Reading side-chain swaps in a nanobody against a Desulfonatronum nucleotidyltransferase

A tryptophan sits on a strand of the target, a nucleotidyltransferase family protein from Desulfonatronum, in a site it shares with a methionine, a leucine, a phenylalanine and several arginines. The structures and outcomes that follow are all computed, so experiments might tell a different story.

Target sequence: MIEATTIDPATMQRYRETAKRRFDALARQRDERRTKAWEVAHAAGELLRRRFHARMVWVFGSLLQDGLFHDHSDVDVAALGLRQEDILKAVAAVTSLDSDISVDLVIFEDAPKSLRQIIQAEGRPV

Starting nanobody: EVQLVESGGGVVQPGGSLRLSCVASRIDVSKQLMAWYRQTPGNQRDWLATITTNDYKEYADSVKGRFTVSRDNAKNTVYLQMNSLRPEDTALYYCRDDLDEYWGQGTLVTVSS

In silico complex, binder last:
């Protein structure tokens, strides 16, 4: 037994309390960011359908999975039915929706078949 | 080779109803994004409805509330139920697998008094 004699119980308890407050604060920040990310995802869906006439828009990826959406995660969005000449404008528009939350726009028709199947099976229409 | 065969078109009066069928072979409609389109002479094909693999459905504004897309996976068939038909619904109607760009020959719907 080599450890345990270097820090008194009161000091150790203060360390534990500080660590818990940091974990709780970080958890609240992630929850707030996740809520904002959903707001941005819905705004992207509405923008793509109304301004760019997309026939379908999905959210997919980490935003749909508990615990996988990190502080630097993008919102993954796929759009079906964008006109070729509008693609660059659509990308610019969705990436400008929020200064902190980035949207990664996938052109559904150009995606690999395996990704298209995942989007249809697991994606959430918006 | 993939084949999509539309049927159920015909002549109806305004306000009438038709159900179109699209029987697929060499693809599984339950695993594809399936859609209906229509075309009038001199115009491009217009998208009408899409059904996803988990039965989410979207419609063009011009048909929303009047047309319903559905599928029967056991029969490998996609349907378009068309209600409250109007003369401007007169067109050649196509079923499509939106991923692979296969089209059928279409089925003609004529709405005429």
């Amino acid at each position: 037994m080599i450890e345990a004699t270097t820090i008194d119980p009161a000091t150790m308890q203060r360390y534990r309390e500080t660590a818990k407050r940091r974990f709780d604060a970080l958890a609240r920040q992630r929850d707030e960011r996740r809520t904002k990310a959903w707001e941005v995802a819905h705004a992207a869906g509405e923008l793509l359908r109304r301004r760019f006439h997309a026939r379908m828009v999905w959210v997919f990826g980490s935003l749909l999975q508990d615990g996988l959406f990190h502080d630097h995660s993008d919102v993954d969005v796929a759009a079906l039915g964008l006109r070729q000449e509008d693609i660059l404008k659509a990308v610019a528009a969705v990436t400008s929706l929020d200064s902190d939350i980035s949207v990664d726009l996938v052109i559904f028709e150009d995606a690999p078949k395996s990704l298209r199947q995942i989007i249809q099976a697991e994606g959430r229409p918006v | 080779e993939v084949q999509l065969v539309e049927s159920g078109g015909g002549v109806v009066q305004p306000g009438g109803s038709l159900r179109l069928s699209c029987v697929a072979s060499r693809i599984d409609v339950s695993k594809q994004l399936m859609a209906w389109y229509r075309q009038t002479p001199g115009n491009q094909r217009d998208w009408l409805a899409t059904i996803t693999t988990n039965d989410y459905k979207e419609y063009a504004d011009s048909v929303k509330g009047r047309f319903t897309v559905s599928r029967d996976n056991a029969k490998n068939t996609v349907y378009l139920q068309m209600n409250s038909l109007r003369p401007e619904d007169t067109a050649l109607y196509y079923c499509r697998d939106d991923l692979d760009e296969y089209w059928g020959q279409g089925t003609l719907v004529t709405v005429s008094s």

Numbering runs sequentially along each chain and follows no antibody scheme. Every swap is in the binder, and each mutant is built on and compared with the template, meaning the best design so far.

1. Binder Asn54 in CDR2 grazes target Gln120, Ala121 and Gly123, while Leu99 in CDR3 rests on target Phe108 and Arg116. Is N54D with L99V a predicted gain in affinity? No, modelled affinity falls. The mutant cannot be placed reliably. Valine may have too short a reach, though either swap could be responsible.

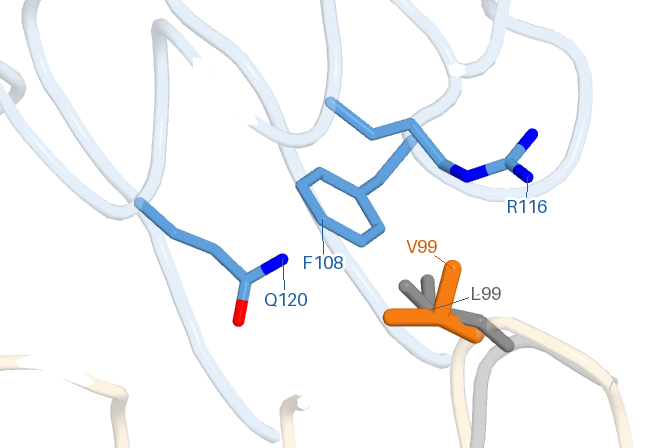
L99V is overlaid on the template's pose, with the old side chain gray, the new one orange, and target Phe108, Arg116 and Gln120 blue. Only one of the repeated predictions is pictured each time, with dashes for its possible hydrogen bonds; the text follows the consensus of the predictions, so the two can differ.

2. Binder Leu33 in CDR1 nestles against target Trp58, Leu80, Phe108 and Gln120. Which way does predicted affinity move with L33S? Downward. No dependable binding arrangement emerges, probably because small, polar serine cannot cover this largely hydrophobic patch.

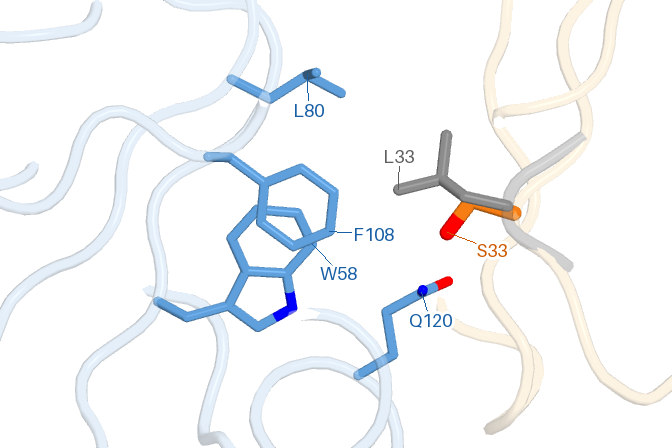
L33S is overlaid on the template's pose beside target Trp58, Leu80, Phe108 and Gln120.

3. Binder Thr52 in CDR2 touches target Met56, and binder Leu99 meets target Phe108 and Arg116. Is binding expected to improve with T52N and L99D? No, it is predicted to worsen. The new contacts are uncertain. A carboxylate beside an aromatic ring may be costly, but its effect cannot be separated from that of T52N.

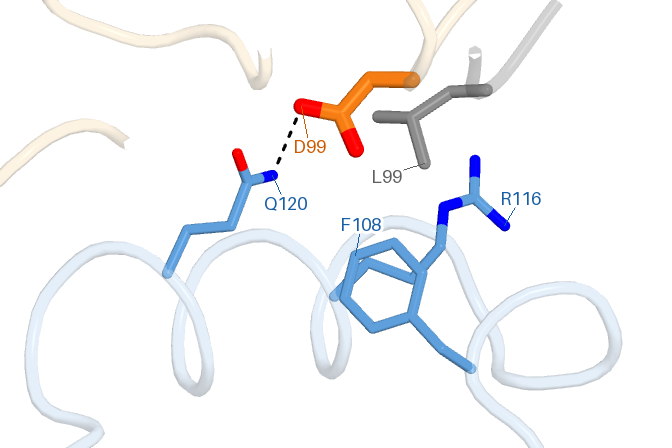
L99D is shown with target Phe108, Arg116 and Gln120.

4. Binder Tyr56 in CDR2 lies against target Met56 and Pro125, while binder Asn54 skims the surface around target Ala121. Do N54D and Y56W raise computed affinity? No, they reduce it. The mutant's position is unresolved, and either the larger ring or the added charge might fit poorly.

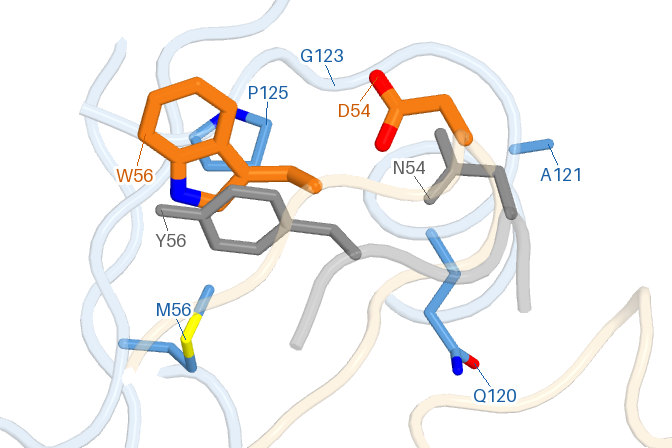
Y56W and N54D appear with target Met56, Gln120, Ala121, Gly123 and Pro125.

5. Binder Thr52 and Glu58, both in CDR2, lean on target Met56. Where does predicted affinity go with T52S and E58T? It stays about level, and the template is kept. Binder Ser52 still touches target Met56, while binder Thr58 lies against target Arg55 and hydrogen-bonds to its backbone. The contacts gained and lost may roughly cancel.

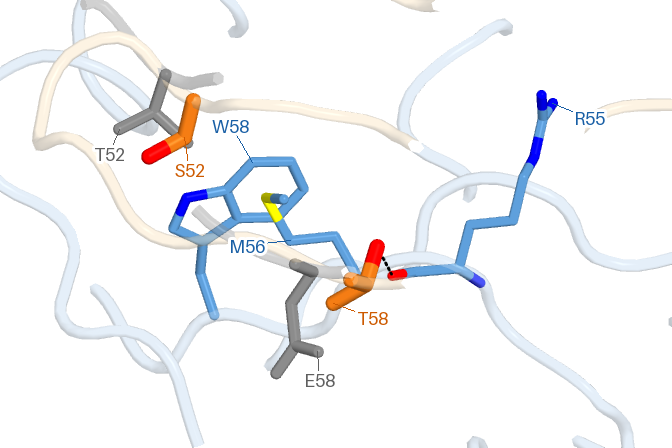
E58T and T52S appear with target Arg55, Met56 and Trp58.

6. Binder Asp98 in CDR3 forms a salt bridge with target Arg55, and binder Tyr56 covers target Met56 and Pro125. Is modelled binding better with Y56E and D98R? No, worse. No clear pose results. Charge repulsion and the loss of an aromatic surface are both plausible causes.

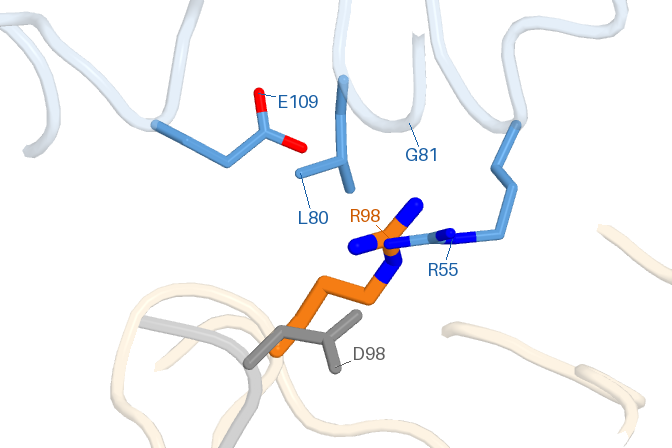
D98R is overlaid on the template's pose near target Arg55, Leu80 and Glu109.

7. Binder Leu33 occupies the patch around target Trp58, and binder Asp98 pairs with target Arg55. Are L33Y and D98Q a predicted gain? No, computed affinity drops, and the interface is left undefined. Tyrosine may crowd the patch, while glutamine gives up the negative charge.

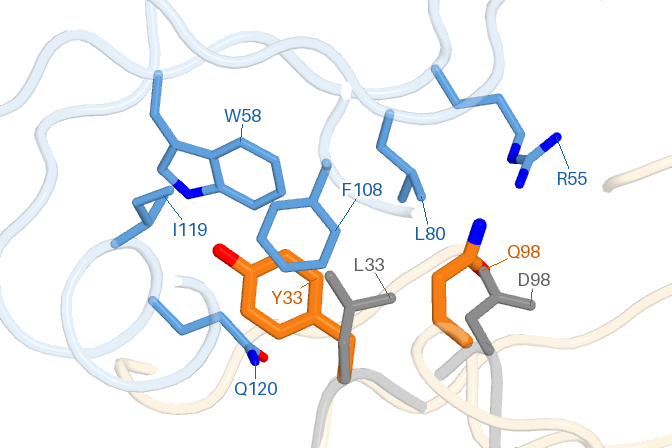
L33Y and D98Q are overlaid on the template's pose near target Arg55, Trp58, Leu80 and Phe108.

8. Binder Asp98 bridges to target Arg55, which also lies close to binder Arg96. Which way does modelled affinity move with D98N alone? Downward, with no trustworthy pose. Asparagine is nearly the same shape as aspartate, so charge probably matters here, perhaps by easing repulsion between the two arginines.

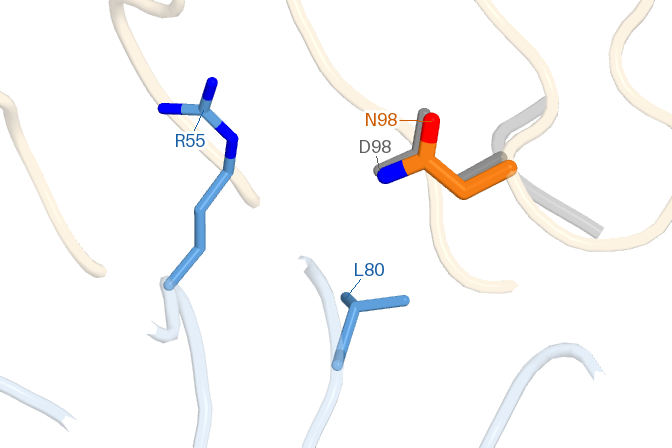
D98N is shown with target Arg55 and Leu80.

9. Binder Asp98 faces target Arg55, and its neighbor Leu99 contacts target Phe108 and Arg116. Is the nanobody predicted to bind better with D98N and L99E? No, worse. Its contacts cannot be assigned, but an acid one position along apparently fails to make up for the one removed.

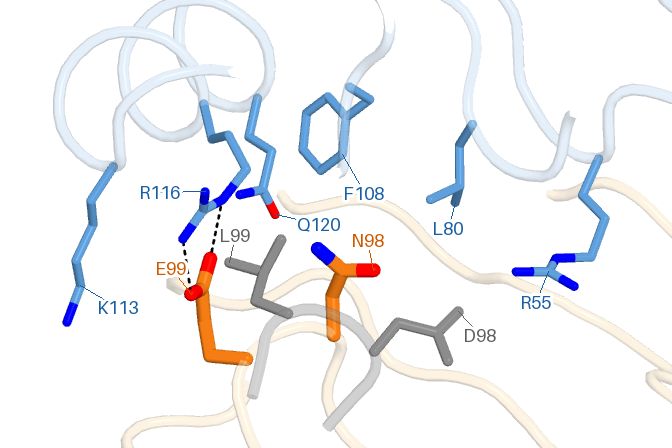
L99E and D98N appear with target Arg55, Phe108, Lys113 and Arg116.

10. Binder Thr50 and Tyr56 in CDR2 both touch target Met56, and the tyrosine also reaches target Pro125. Do T50K and Y56L increase predicted affinity? No, they lower it. The mutant finds no settled placement. A long, charged lysine may suit the methionine poorly, or leucine may cover less than the ring does.

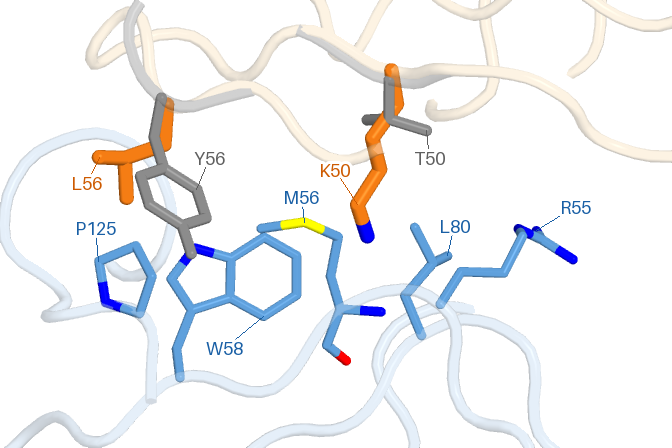
Y56L and T50K are overlaid on the template's pose near target Arg55, Met56, Trp58 and Pro125.

11. Binder Thr53 in CDR2 rests on target Gln120, and binder Leu99 on target Phe108 and Arg116. Which direction does computed affinity take with T53V and L99Y? Downward. Without a reliable structure, the contacts offer no explanation, and neither swap can be singled out.

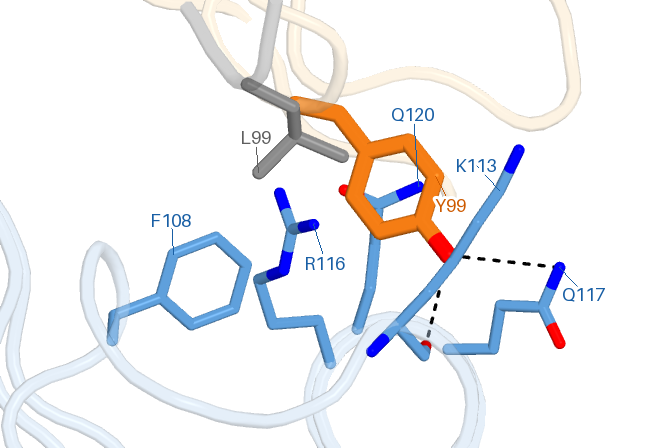
L99Y is shown with target Phe108, Lys113, Arg116, Gln117 and Gln120.

12. Binder Lys57 in CDR2 has no steady target contact, while binder Leu99 touches target Phe108 and Arg116. Is predicted binding better with K57I and L99F? Yes, better, and this mutant becomes the template. Binder Ile57 also lacks a steady partner. Binder Phe99 keeps the leucine's contacts, adds target Lys113, Gln117 and Gln120, and hydrogen-bonds through its backbone to target Arg116. The backbone of binder Lys31 bonds to target Gln120, and binder Asp100 pairs with target Lys113, but binder Leu33 leaves target Leu80 and binder Asp98 loses its salt bridge. Broader helix coverage may help, though neither swap is isolated here.

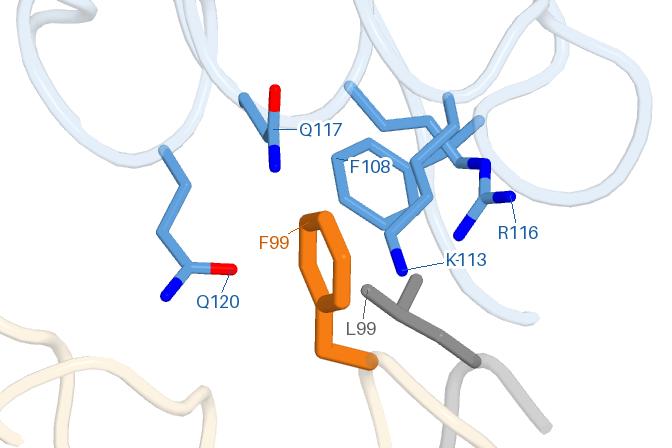
L99F is shown with target Phe108, Lys113, Arg116, Gln117 and Gln120.

13. Binder Leu33 now touches target Trp58, Phe108 and Gln120, and binder Phe99 spreads over the helical part of the site. Are L33H and F99N a modelled gain? No, predicted affinity falls sharply. No credible pose remains, plausibly because two hydrophobic contacts turn polar at once.

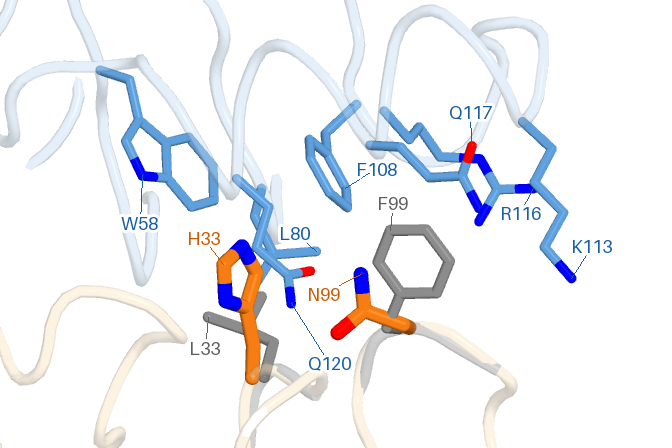
F99N and L33H are overlaid on the template's pose near target Trp58, Phe108, Arg116 and Gln120.

14. Binder Asp98 only brushes target Arg55 and Leu80 in this template. Which way does predicted affinity move with D98E? Hardly at all, so the swap is not kept. Binder Glu98 restores the salt bridge to target Arg55, but binder Phe99 slips off target Phe108, possibly offsetting the benefit.

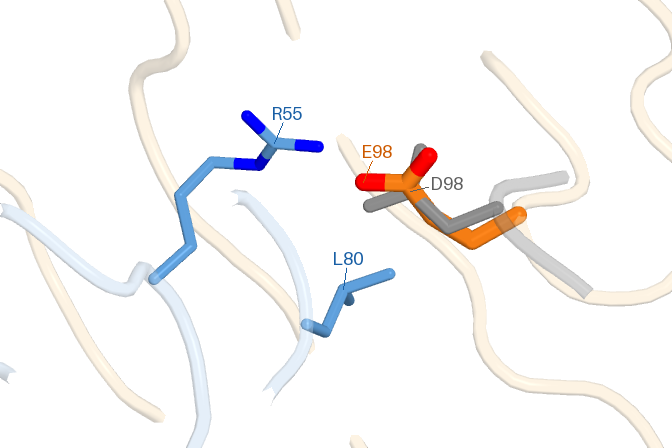
D98E is shown with target Arg55 and Leu80.

15. Binder Gln32 in CDR1 just reaches target Gln120, and binder Asp98 lightly touches target Arg55 and Leu80. Is computed binding better with Q32N and D98V? No, far worse, and the geometry is uncertain. Such faint contacts do not explain the loss. The acid may matter even without a salt bridge, although Q32N could contribute.

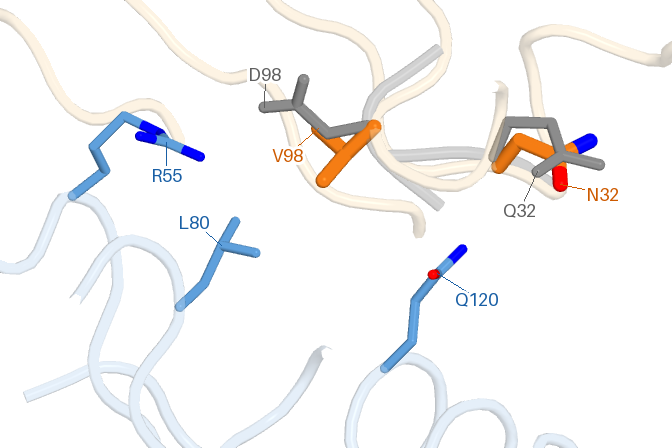
D98V and Q32N are overlaid on the template's pose near target Arg55, Leu80 and Gln120.

16. Binder Phe99 contacts target Phe108, Lys113, Arg116, Gln117 and Gln120. Is the reversal F99L a predicted gain? No, modelled affinity is about unchanged, and the template keeps phenylalanine. Leucine touches target Phe108, Glu109 and Arg116. Binder Thr53 and Asn54 form new hydrogen bonds with target Gln120 as earlier ones break, and binder Leu33 leaves target Trp58. This rearrangement may compensate for the smaller side chain, so the ring alone cannot be credited for mutant 12.

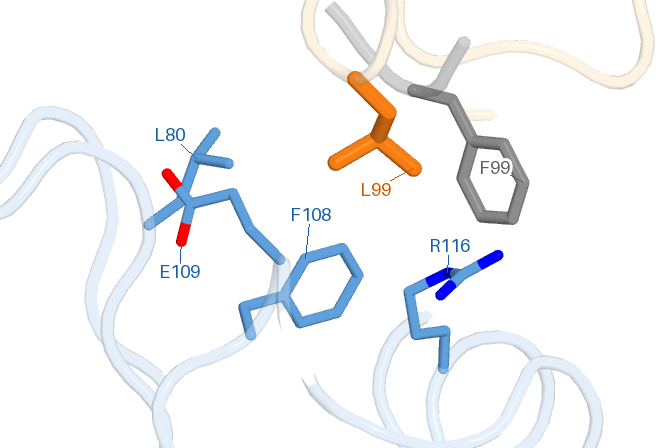
F99L is shown with the template laid onto the mutant's pose, beside target Leu80, Phe108, Glu109 and Arg116.

17. Binder Gln32 grazes target Gln120, and binder Glu58 lies on target Met56. Where does computed affinity go with Q32T and E58R? Upward, and both swaps enter the template. Binder Thr32 remains marginal. Binder Arg58 keeps target Met56, hydrogen-bonds to the backbone of target Val126, and lies against target Arg49 despite their like charges. Binder Asp98 regains its salt bridge, while binder Thr53 stops packing against target Gln120. Arginine's reach is a plausible cause, but it is not tested alone.

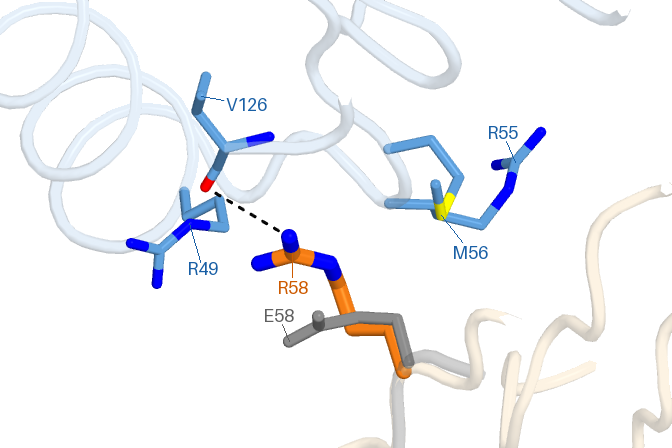
E58R is shown with target Arg49, Arg55, Met56 and Val126.

18. Binder Thr53 hydrogen-bonds to the backbone of target Gln120. Is the nanobody expected to bind better with T53V? Yes, predicted binding improves, and the swap joins the template. Valine has a methyl in place of the hydroxyl and sits against target Gln120, suggesting that packing is worth more here than the hydrogen bond. The same swap appears in mutant 11, whose loss may therefore reflect L99Y or the different template.

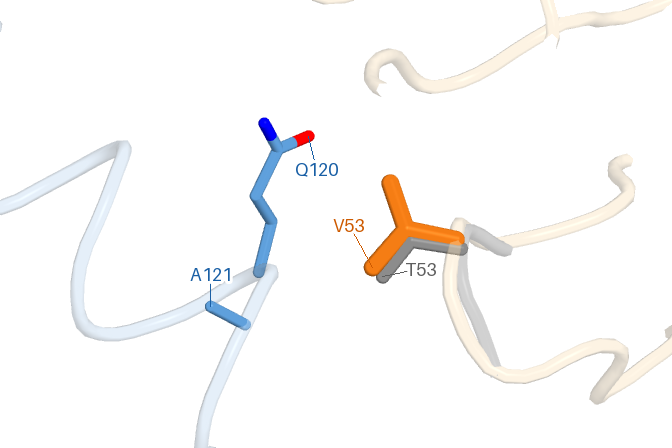
T53V is shown with target Gln120 and Ala121.

19. Binder Arg58 touches target Arg49 and Met56 and bonds to the backbones of target Arg55 and Val126, while binder Phe99 covers the helical surface. Do R58D and F99N raise predicted affinity? No, they cut it steeply, leaving no convincing pose. Both side chains become shorter, so both sets of contacts may suffer.

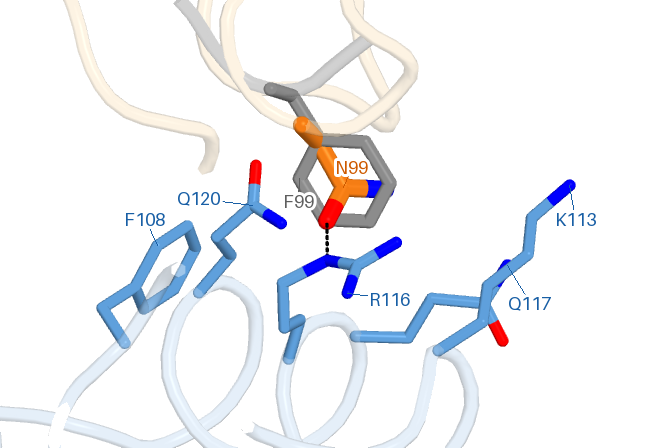
F99N is shown with target Phe108, Lys113, Arg116, Gln117 and Gln120.

The best design is mutant 18, which carries Q32T, T53V, K57I, E58R and L99F. It is predicted to bind far better than the starting nanobody, and its interface is modelled with confidence.

Final sequence: EVQLVESGGGVVQPGGSLRLSCVASRIDVSKTLMAWYRQTPGNQRDWLATITVNDYIRYADSVKGRFTVSRDNAKNTVYLQMNSLRPEDTALYYCRDDFDEYWGQGTLVTVSS

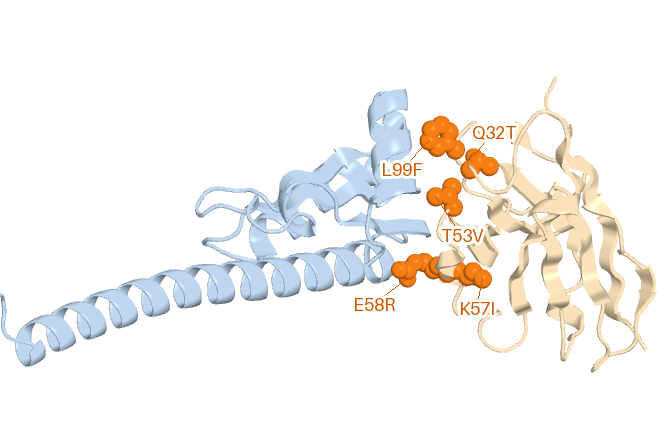
The final complex shows the target in pale blue and the binder in pale orange, with side chains that differ from the start as orange spheres.

The predictions favor a binder that covers target Trp58 and Phe108 with hydrophobic side chains: leucine at binder position 33, and phenylalanine or leucine at 99. Target Arg55 calls for an acid at binder position 98, either aspartate or glutamate, and is also met by framework Tyr37 and Trp47. Binder Thr50, Thr52, Tyr56 and Arg58 surround target Met56, with the long arginine reaching the target backbone, and target Gln120 is better served by valine than threonine at binder position 53.

The clearest things to avoid, each predicted to weaken binding on its own, are a small polar residue at binder position 33 and loss of the charge at 98. Polar or charged residues at 99, lysine at 50 and replacements for binder Tyr56 also look unfavorable, though that evidence comes only from paired swaps.